Swaps in an antibody Fv against a bacterial anti-sigma factor antagonist

The starting design is an antibody Fv that sits on a mostly helical face of a bacterial anti-sigma factor antagonist. All structures and binding effects here are predicted by a model, and none comes from an experiment.

Target: MRFTLKKDKSGVVVVGVEGQLIVGNRQELKQKVLDALEDGSRKFVIDFSKTGYIDSSGLGVLVSLSKKIREQGGELRLAGLNADLQTLFELTKLDTLFAITRTAEEALAAF

Starting design: VH: QITLKESGPTLVKPTQTLTLTCTFSGFSDDDDVEGDSWIRQPPGKALEWLASISWNDKKDYNPSLKSRLTVTKDTSKNQVVLTMTNMDPVDTATYYCARSDDFYYAYWGQGTLVTVSS VL: DIQMTQSPSSLSTSVGDRVTITCRASQDLFKLLAWYQQKPGKAPKLLIYDASHLQSGVASRFSGSGSGTDFTFTISSLQPEDVATYFCQQNLSAPFTFGQGTKLEIK

Binder residues are marked HC (heavy chain) or LC (light chain) and numbered sequentially along each chain. HC Phe103 lies against target Leu59, Gly60, Val63 and Leu94, and HC Trp55 against target Val63, Lys67 and Arg70. HC Asp32 and HC Asp102 form salt bridges with target Lys30 and Arg26, respectively, while both chains gather around target Ser56. This design begins as the current lead.

Glycine in place of HC Tyr104 is predicted to impair binding severely. The tyrosine rests against target Ser56, and without it the model cannot place the Fv reliably. Lost packing and a looser loop are both plausible causes.

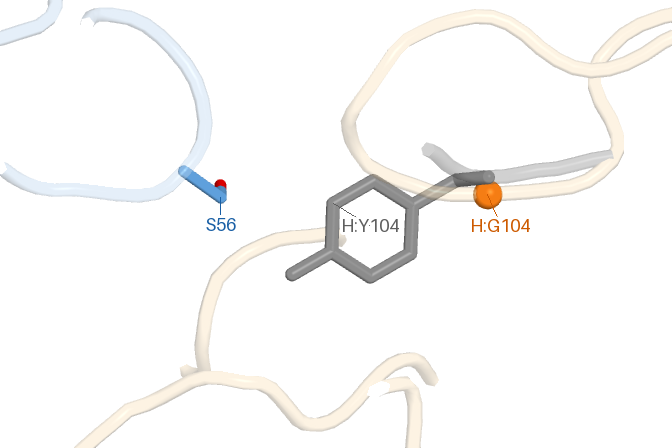
Glycine (orange) in place of HC Tyr104 (gray), laid onto the earlier pose beside target Ser56 (blue). In every panel, a dashed line is a polar contact in that particular model; a bond that most other predictions lack is treated as absent in the text.

Threonine in place of LC Asp50 is strongly disfavored by the calculation. The aspartate hydrogen-bonds to target Ser56, though it lies near the like charge of target Asp55. Threonine removes that repulsion yet yields no dependable pose, suggesting that the carboxylate's bond is worth its cost.

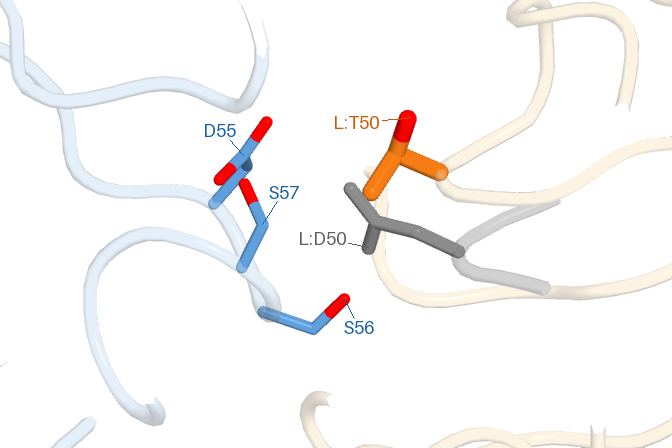
Threonine in place of LC Asp50, with target Asp55, Ser56 and Ser57.

With valine in place of LC Leu92, the design underperforms badly in silico. Leucine makes a hydrophobic contact with target Leu91. The shorter valine may not reach it, although the new arrangement is uncertain.

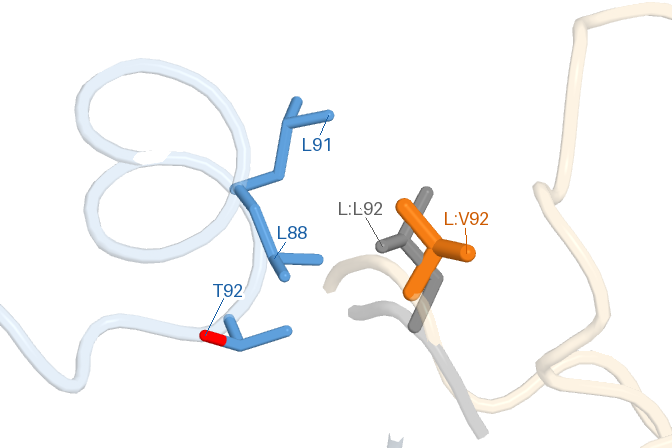
Valine in place of LC Leu92, with target Leu88, Leu91 and Thr92.

Glutamate in place of HC Lys58, arginine in place of LC Phe30 and asparagine in place of LC His53 are together predicted to impair binding greatly. The original residues respectively graze target Lys93 and Thr96, cover target Leu88 and lean on target Val23. No clear pose emerges. A charge beside the leucine could be costly, but the swaps cannot be judged separately here.

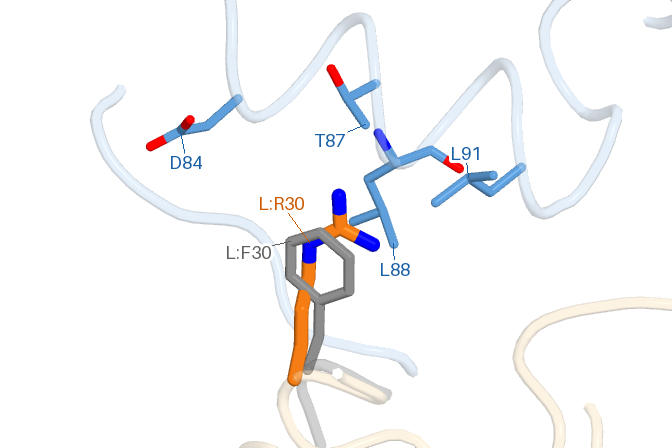
Arginine in place of LC Phe30, overlaid on the earlier pose near target Asp84, Thr87, Leu88 and Leu91.

A design with serine in place of both HC Val33 and HC Tyr104, and tyrosine in place of LC Phe30, is heavily disfavored by the calculation. The valine only brushes target Lys67, whereas the two rings meet target Ser56 and Leu88. Disturbing either ring's contact might explain why the complex is now poorly defined.

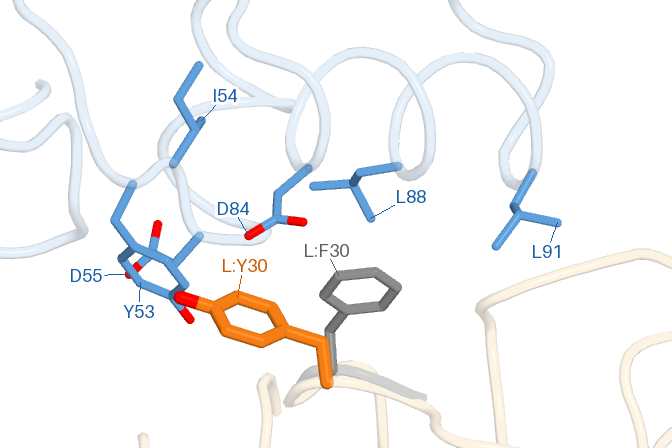
Tyrosine in place of LC Phe30, overlaid on the earlier pose near target Tyr53, Asp84, Leu88 and Leu91.

Isoleucine in place of LC His53 underperforms by a wide margin in silico. Histidine lies against target Val23, which would seem a suitable partner for isoleucine, yet the Fv finds no settled position. The contacts do not explain this result.

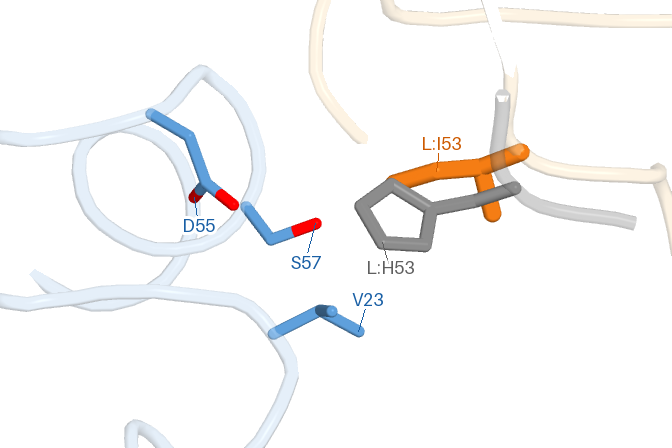
Isoleucine in place of LC His53, with target Val23, Asp55 and Ser57.

Combining glycine in place of HC Asp32, tyrosine in place of HC Trp55 and asparagine in place of LC Leu92 is predicted to impair binding sharply. The swaps remove the carboxylate that engages target Lys30 and Ser64, shrink the ring over target Val63, Lys67 and Arg70, and give target Leu91 a polar partner. Any of these could account for the unreliable placement.

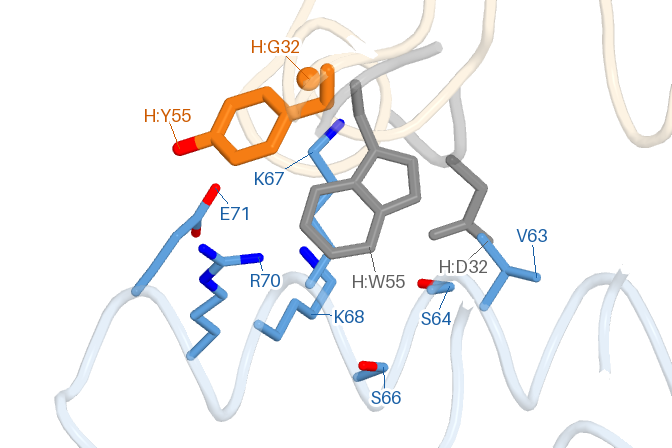
Tyrosine in place of HC Trp55 and glycine in place of HC Asp32, overlaid on the earlier pose near target Val63, Ser64, Lys67 and Arg70.

Tyrosine in place of HC Asn56, with tryptophan in place of both HC Ser100 and HC Phe103, is strongly disfavored by the calculation. In the current lead, the asparagine skims target Arg70 and Leu97, the serine has no lasting target contact, and the phenylalanine fits against the patch around target Leu59. Three larger side chains may crowd the site, but there is no trustworthy pose to confirm it.

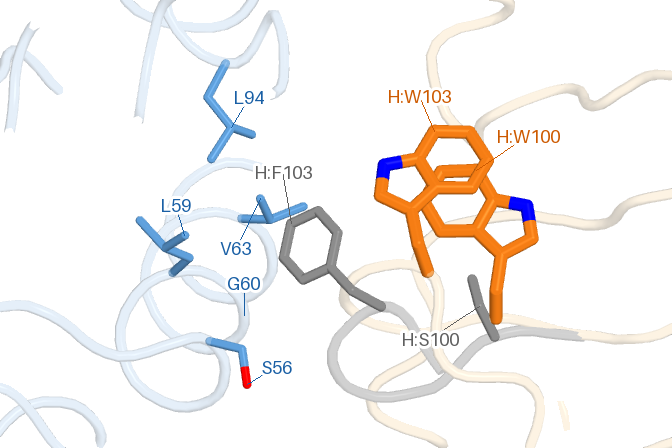
Tryptophan in place of HC Phe103 and HC Ser100, overlaid on the earlier pose near target Leu59, Gly60, Val63 and Leu94.

Proline in place of HC Asp60 underperforms in silico. The aspartate has no consistent partner on the target, so contacts explain neither the decline nor the doubtful pose. Proline may strain the local backbone.

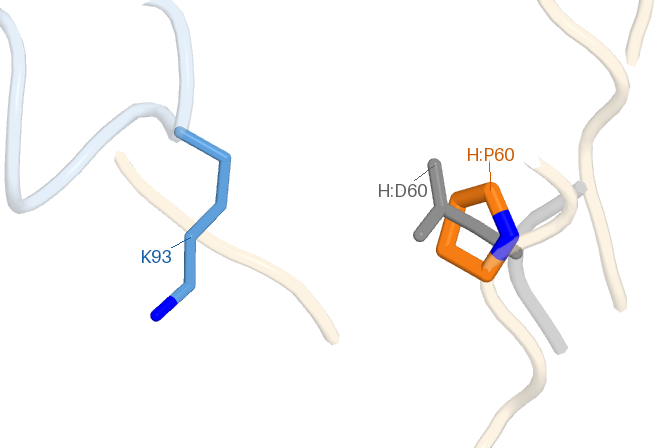
Proline in place of HC Asp60, with target Lys93.

Aspartate in place of LC Leu92 is predicted to impair binding severely. A short, charged side chain replaces the one resting on target Leu91, and the binding mode becomes unclear. Taken with the valine result, this suggests a need for both reach and hydrophobicity.

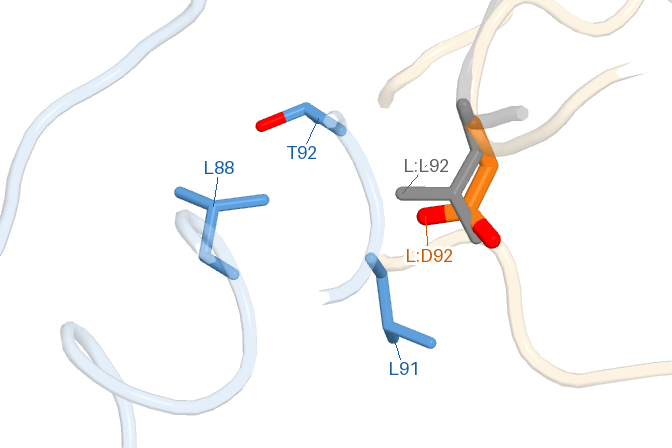
Aspartate in place of LC Leu92, overlaid on the earlier pose near target Leu88, Leu91 and Thr92.

With lysine in place of LC Asp50, the design is heavily disfavored by the calculation. Lysine could in principle pair with target Asp55, but no convincing complex appears. As with threonine, losing aspartate's fit against target Ser56 seems to outweigh any relief from repulsion.

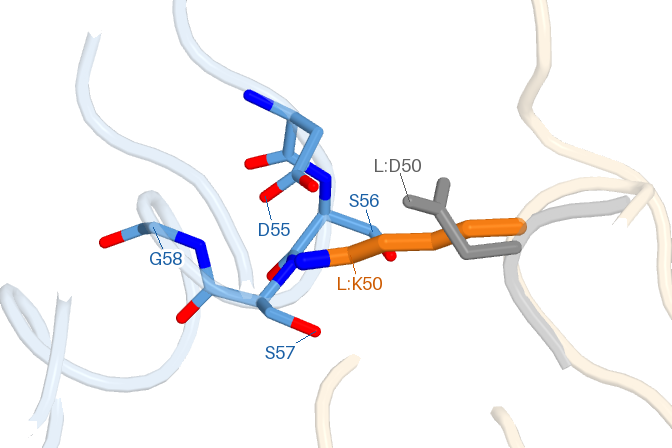
Lysine in place of LC Asp50, overlaid on the earlier pose near target Asp55, Ser56 and Ser57.

Serine in place of HC Asp60, tyrosine in place of LC Phe30 and threonine in place of LC Ser52 together underperform badly in silico. Of the original residues, only the phenylalanine steadily touches the target, at Leu88. An added hydroxyl may suit that surface poorly, though the pose is unresolved and the other swaps may contribute.

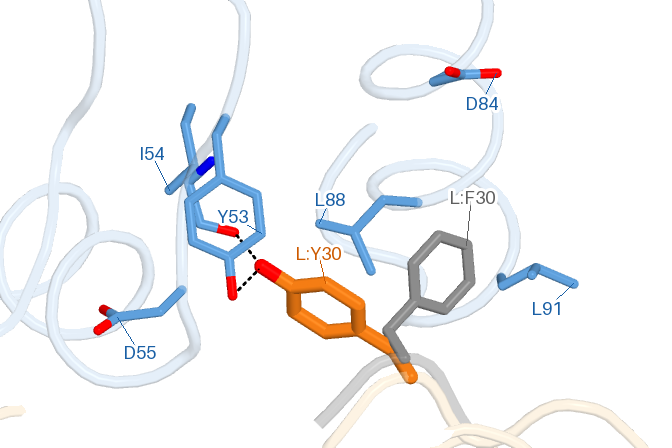
Tyrosine in place of LC Phe30, with target Tyr53, Asp84, Leu88 and Leu91.

Tyrosine in place of HC Trp55, leucine in place of LC Phe30 and tryptophan in place of LC Lys31 are jointly predicted to impair binding greatly. The side chains covering target Val63, Lys67, Arg70 and Leu88 shrink, while bulk is added where lysine only grazes target Tyr53. Either kind of change could leave the Fv without a definite placement.

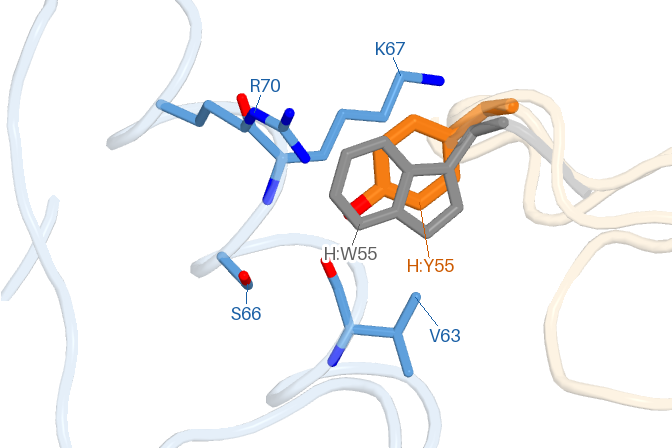
Tyrosine in place of HC Trp55, overlaid on the earlier pose near target Val63, Lys67 and Arg70.

Asparagine in place of LC His53, on its own, is predicted to improve binding. Packing against target Val23 gives way to a light touch on target Asp55. Elsewhere, HC Asp32 gains a salt bridge with target Lys67, and LC Phe30 reaches target Leu91. Given the isoleucine result, a compact polar residue may let the Fv seat better. The earlier design containing this swap probably suffered from its companion swaps. LC Asn53 is carried forward in the current lead.

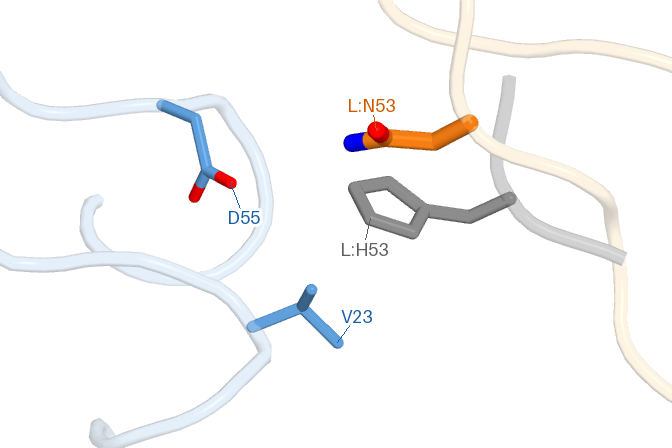
Asparagine in place of LC His53, with target Val23 and Asp55.

With phenylalanine in place of HC Ser100, arginine in place of HC Tyr104 and isoleucine in place of LC Leu32, the design outperforms the current lead in silico. Where tyrosine rested on target Ser56, arginine hydrogen-bonds to target Ser56 and Ser57, despite the nearby positive charge of target Arg26. HC Phe100, like the serine, has no steady target contact. At LC position 32, faint contacts shift from target Ser56, Leu88 and Thr92 to Leu59 and Leu88.

Elsewhere, HC Phe103 gains packing against target Thr92, but HC Asp32 loses its bridge to target Lys67, HC Trp55 its packing with target Val63, and HC Asp102 a hydrogen bond to target Ser57. Arginine's bonds may drive the gain, but no swap is isolated. All three join the current lead.

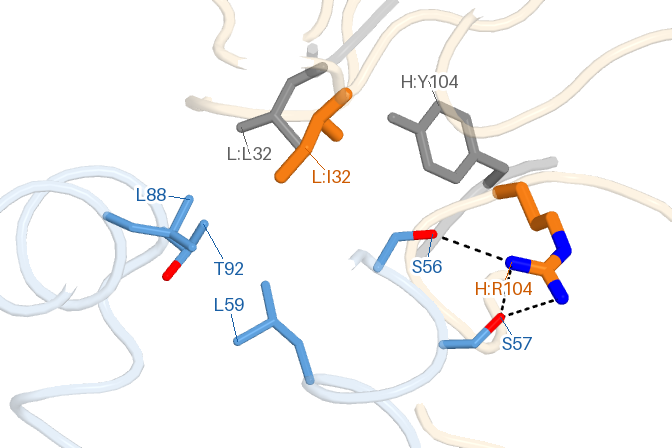
Arginine in place of HC Tyr104 and isoleucine in place of LC Leu32, with target Ser56, Ser57, Leu59, Leu88 and Thr92.

Serine in place of HC Asp31, phenylalanine in place of LC Tyr49 and proline in place of LC Asp50 are strongly disfavored by the calculation. HC Asp31 has no regular target partner, and the framework tyrosine only skims target Val23, Ser56 and Ser57. LC Asp50, however, bonds to both the backbone and side chain of target Ser56. Proline cannot do the same, a likely but unproven reason for the uncertain pose.

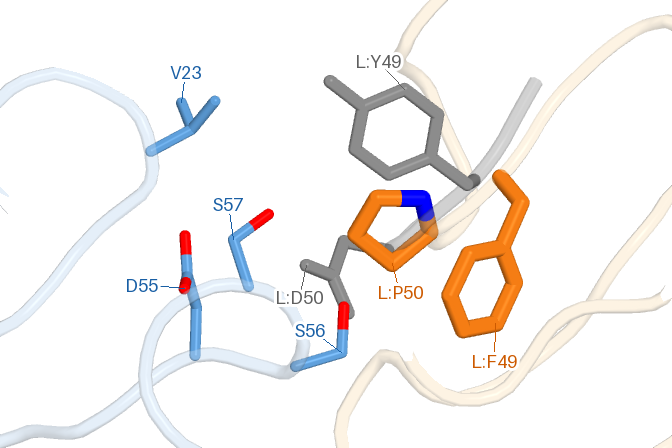
Proline in place of LC Asp50 and phenylalanine in place of LC Tyr49, with target Val23, Asp55, Ser56 and Ser57.

The best design overall carries HC Phe100, HC Arg104, LC Ile32 and LC Asn53. It far outperforms the starting design in silico, and its interface is modelled with confidence.

Final design: VH: QITLKESGPTLVKPTQTLTLTCTFSGFSDDDDVEGDSWIRQPPGKALEWLASISWNDKKDYNPSLKSRLTVTKDTSKNQVVLTMTNMDPVDTATYYCARFDDFRYAYWGQGTLVTVSS VL: DIQMTQSPSSLSTSVGDRVTITCRASQDLFKILAWYQQKPGKAPKLLIYDASNLQSGVASRFSGSGSGTDFTFTISSLQPEDVATYFCQQNLSAPFTFGQGTKLEIK

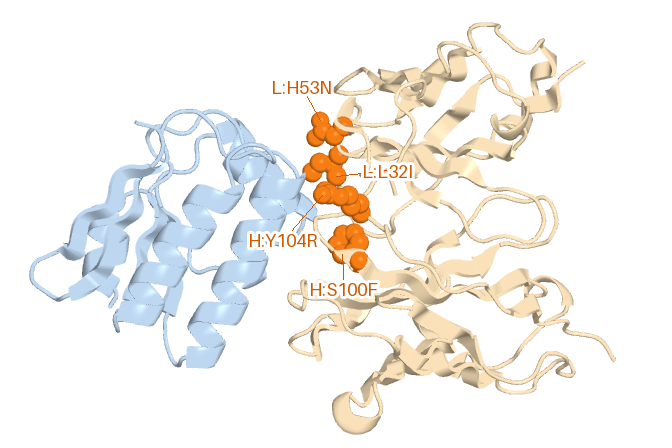
The final complex, with the target pale blue, the binder pale orange and side chains that differ from the start as orange spheres.

The predictions favor a binder that offers hydrogen bonds to target Ser56 and Ser57, here through LC Asp50 and HC Arg104, even with like charges nearby. Hydrophobic side chains cover the adjoining helices: HC Phe103 on target Leu59, Thr92 and Leu94, LC Phe30 on target Thr87 and Leu88, and LC Leu92 on target Leu91. The broad ring of HC Trp55 lies along target Lys67 and Arg70. Carboxylates meet other basic residues, HC Asp32 pairing with target Lys30 and Lys68, and HC Asp102 with target Arg26. At LC position 53, the small polar asparagine is preferred.

Single swaps argue against replacing LC Asp50, putting a shorter or charged residue at LC position 92, or using isoleucine at LC position 53, glycine at HC position 104 or proline at HC position 60. The predictions also lean toward keeping HC Asp32, HC Trp55, HC Phe103 and LC Phe30, though that evidence comes only from combined swaps.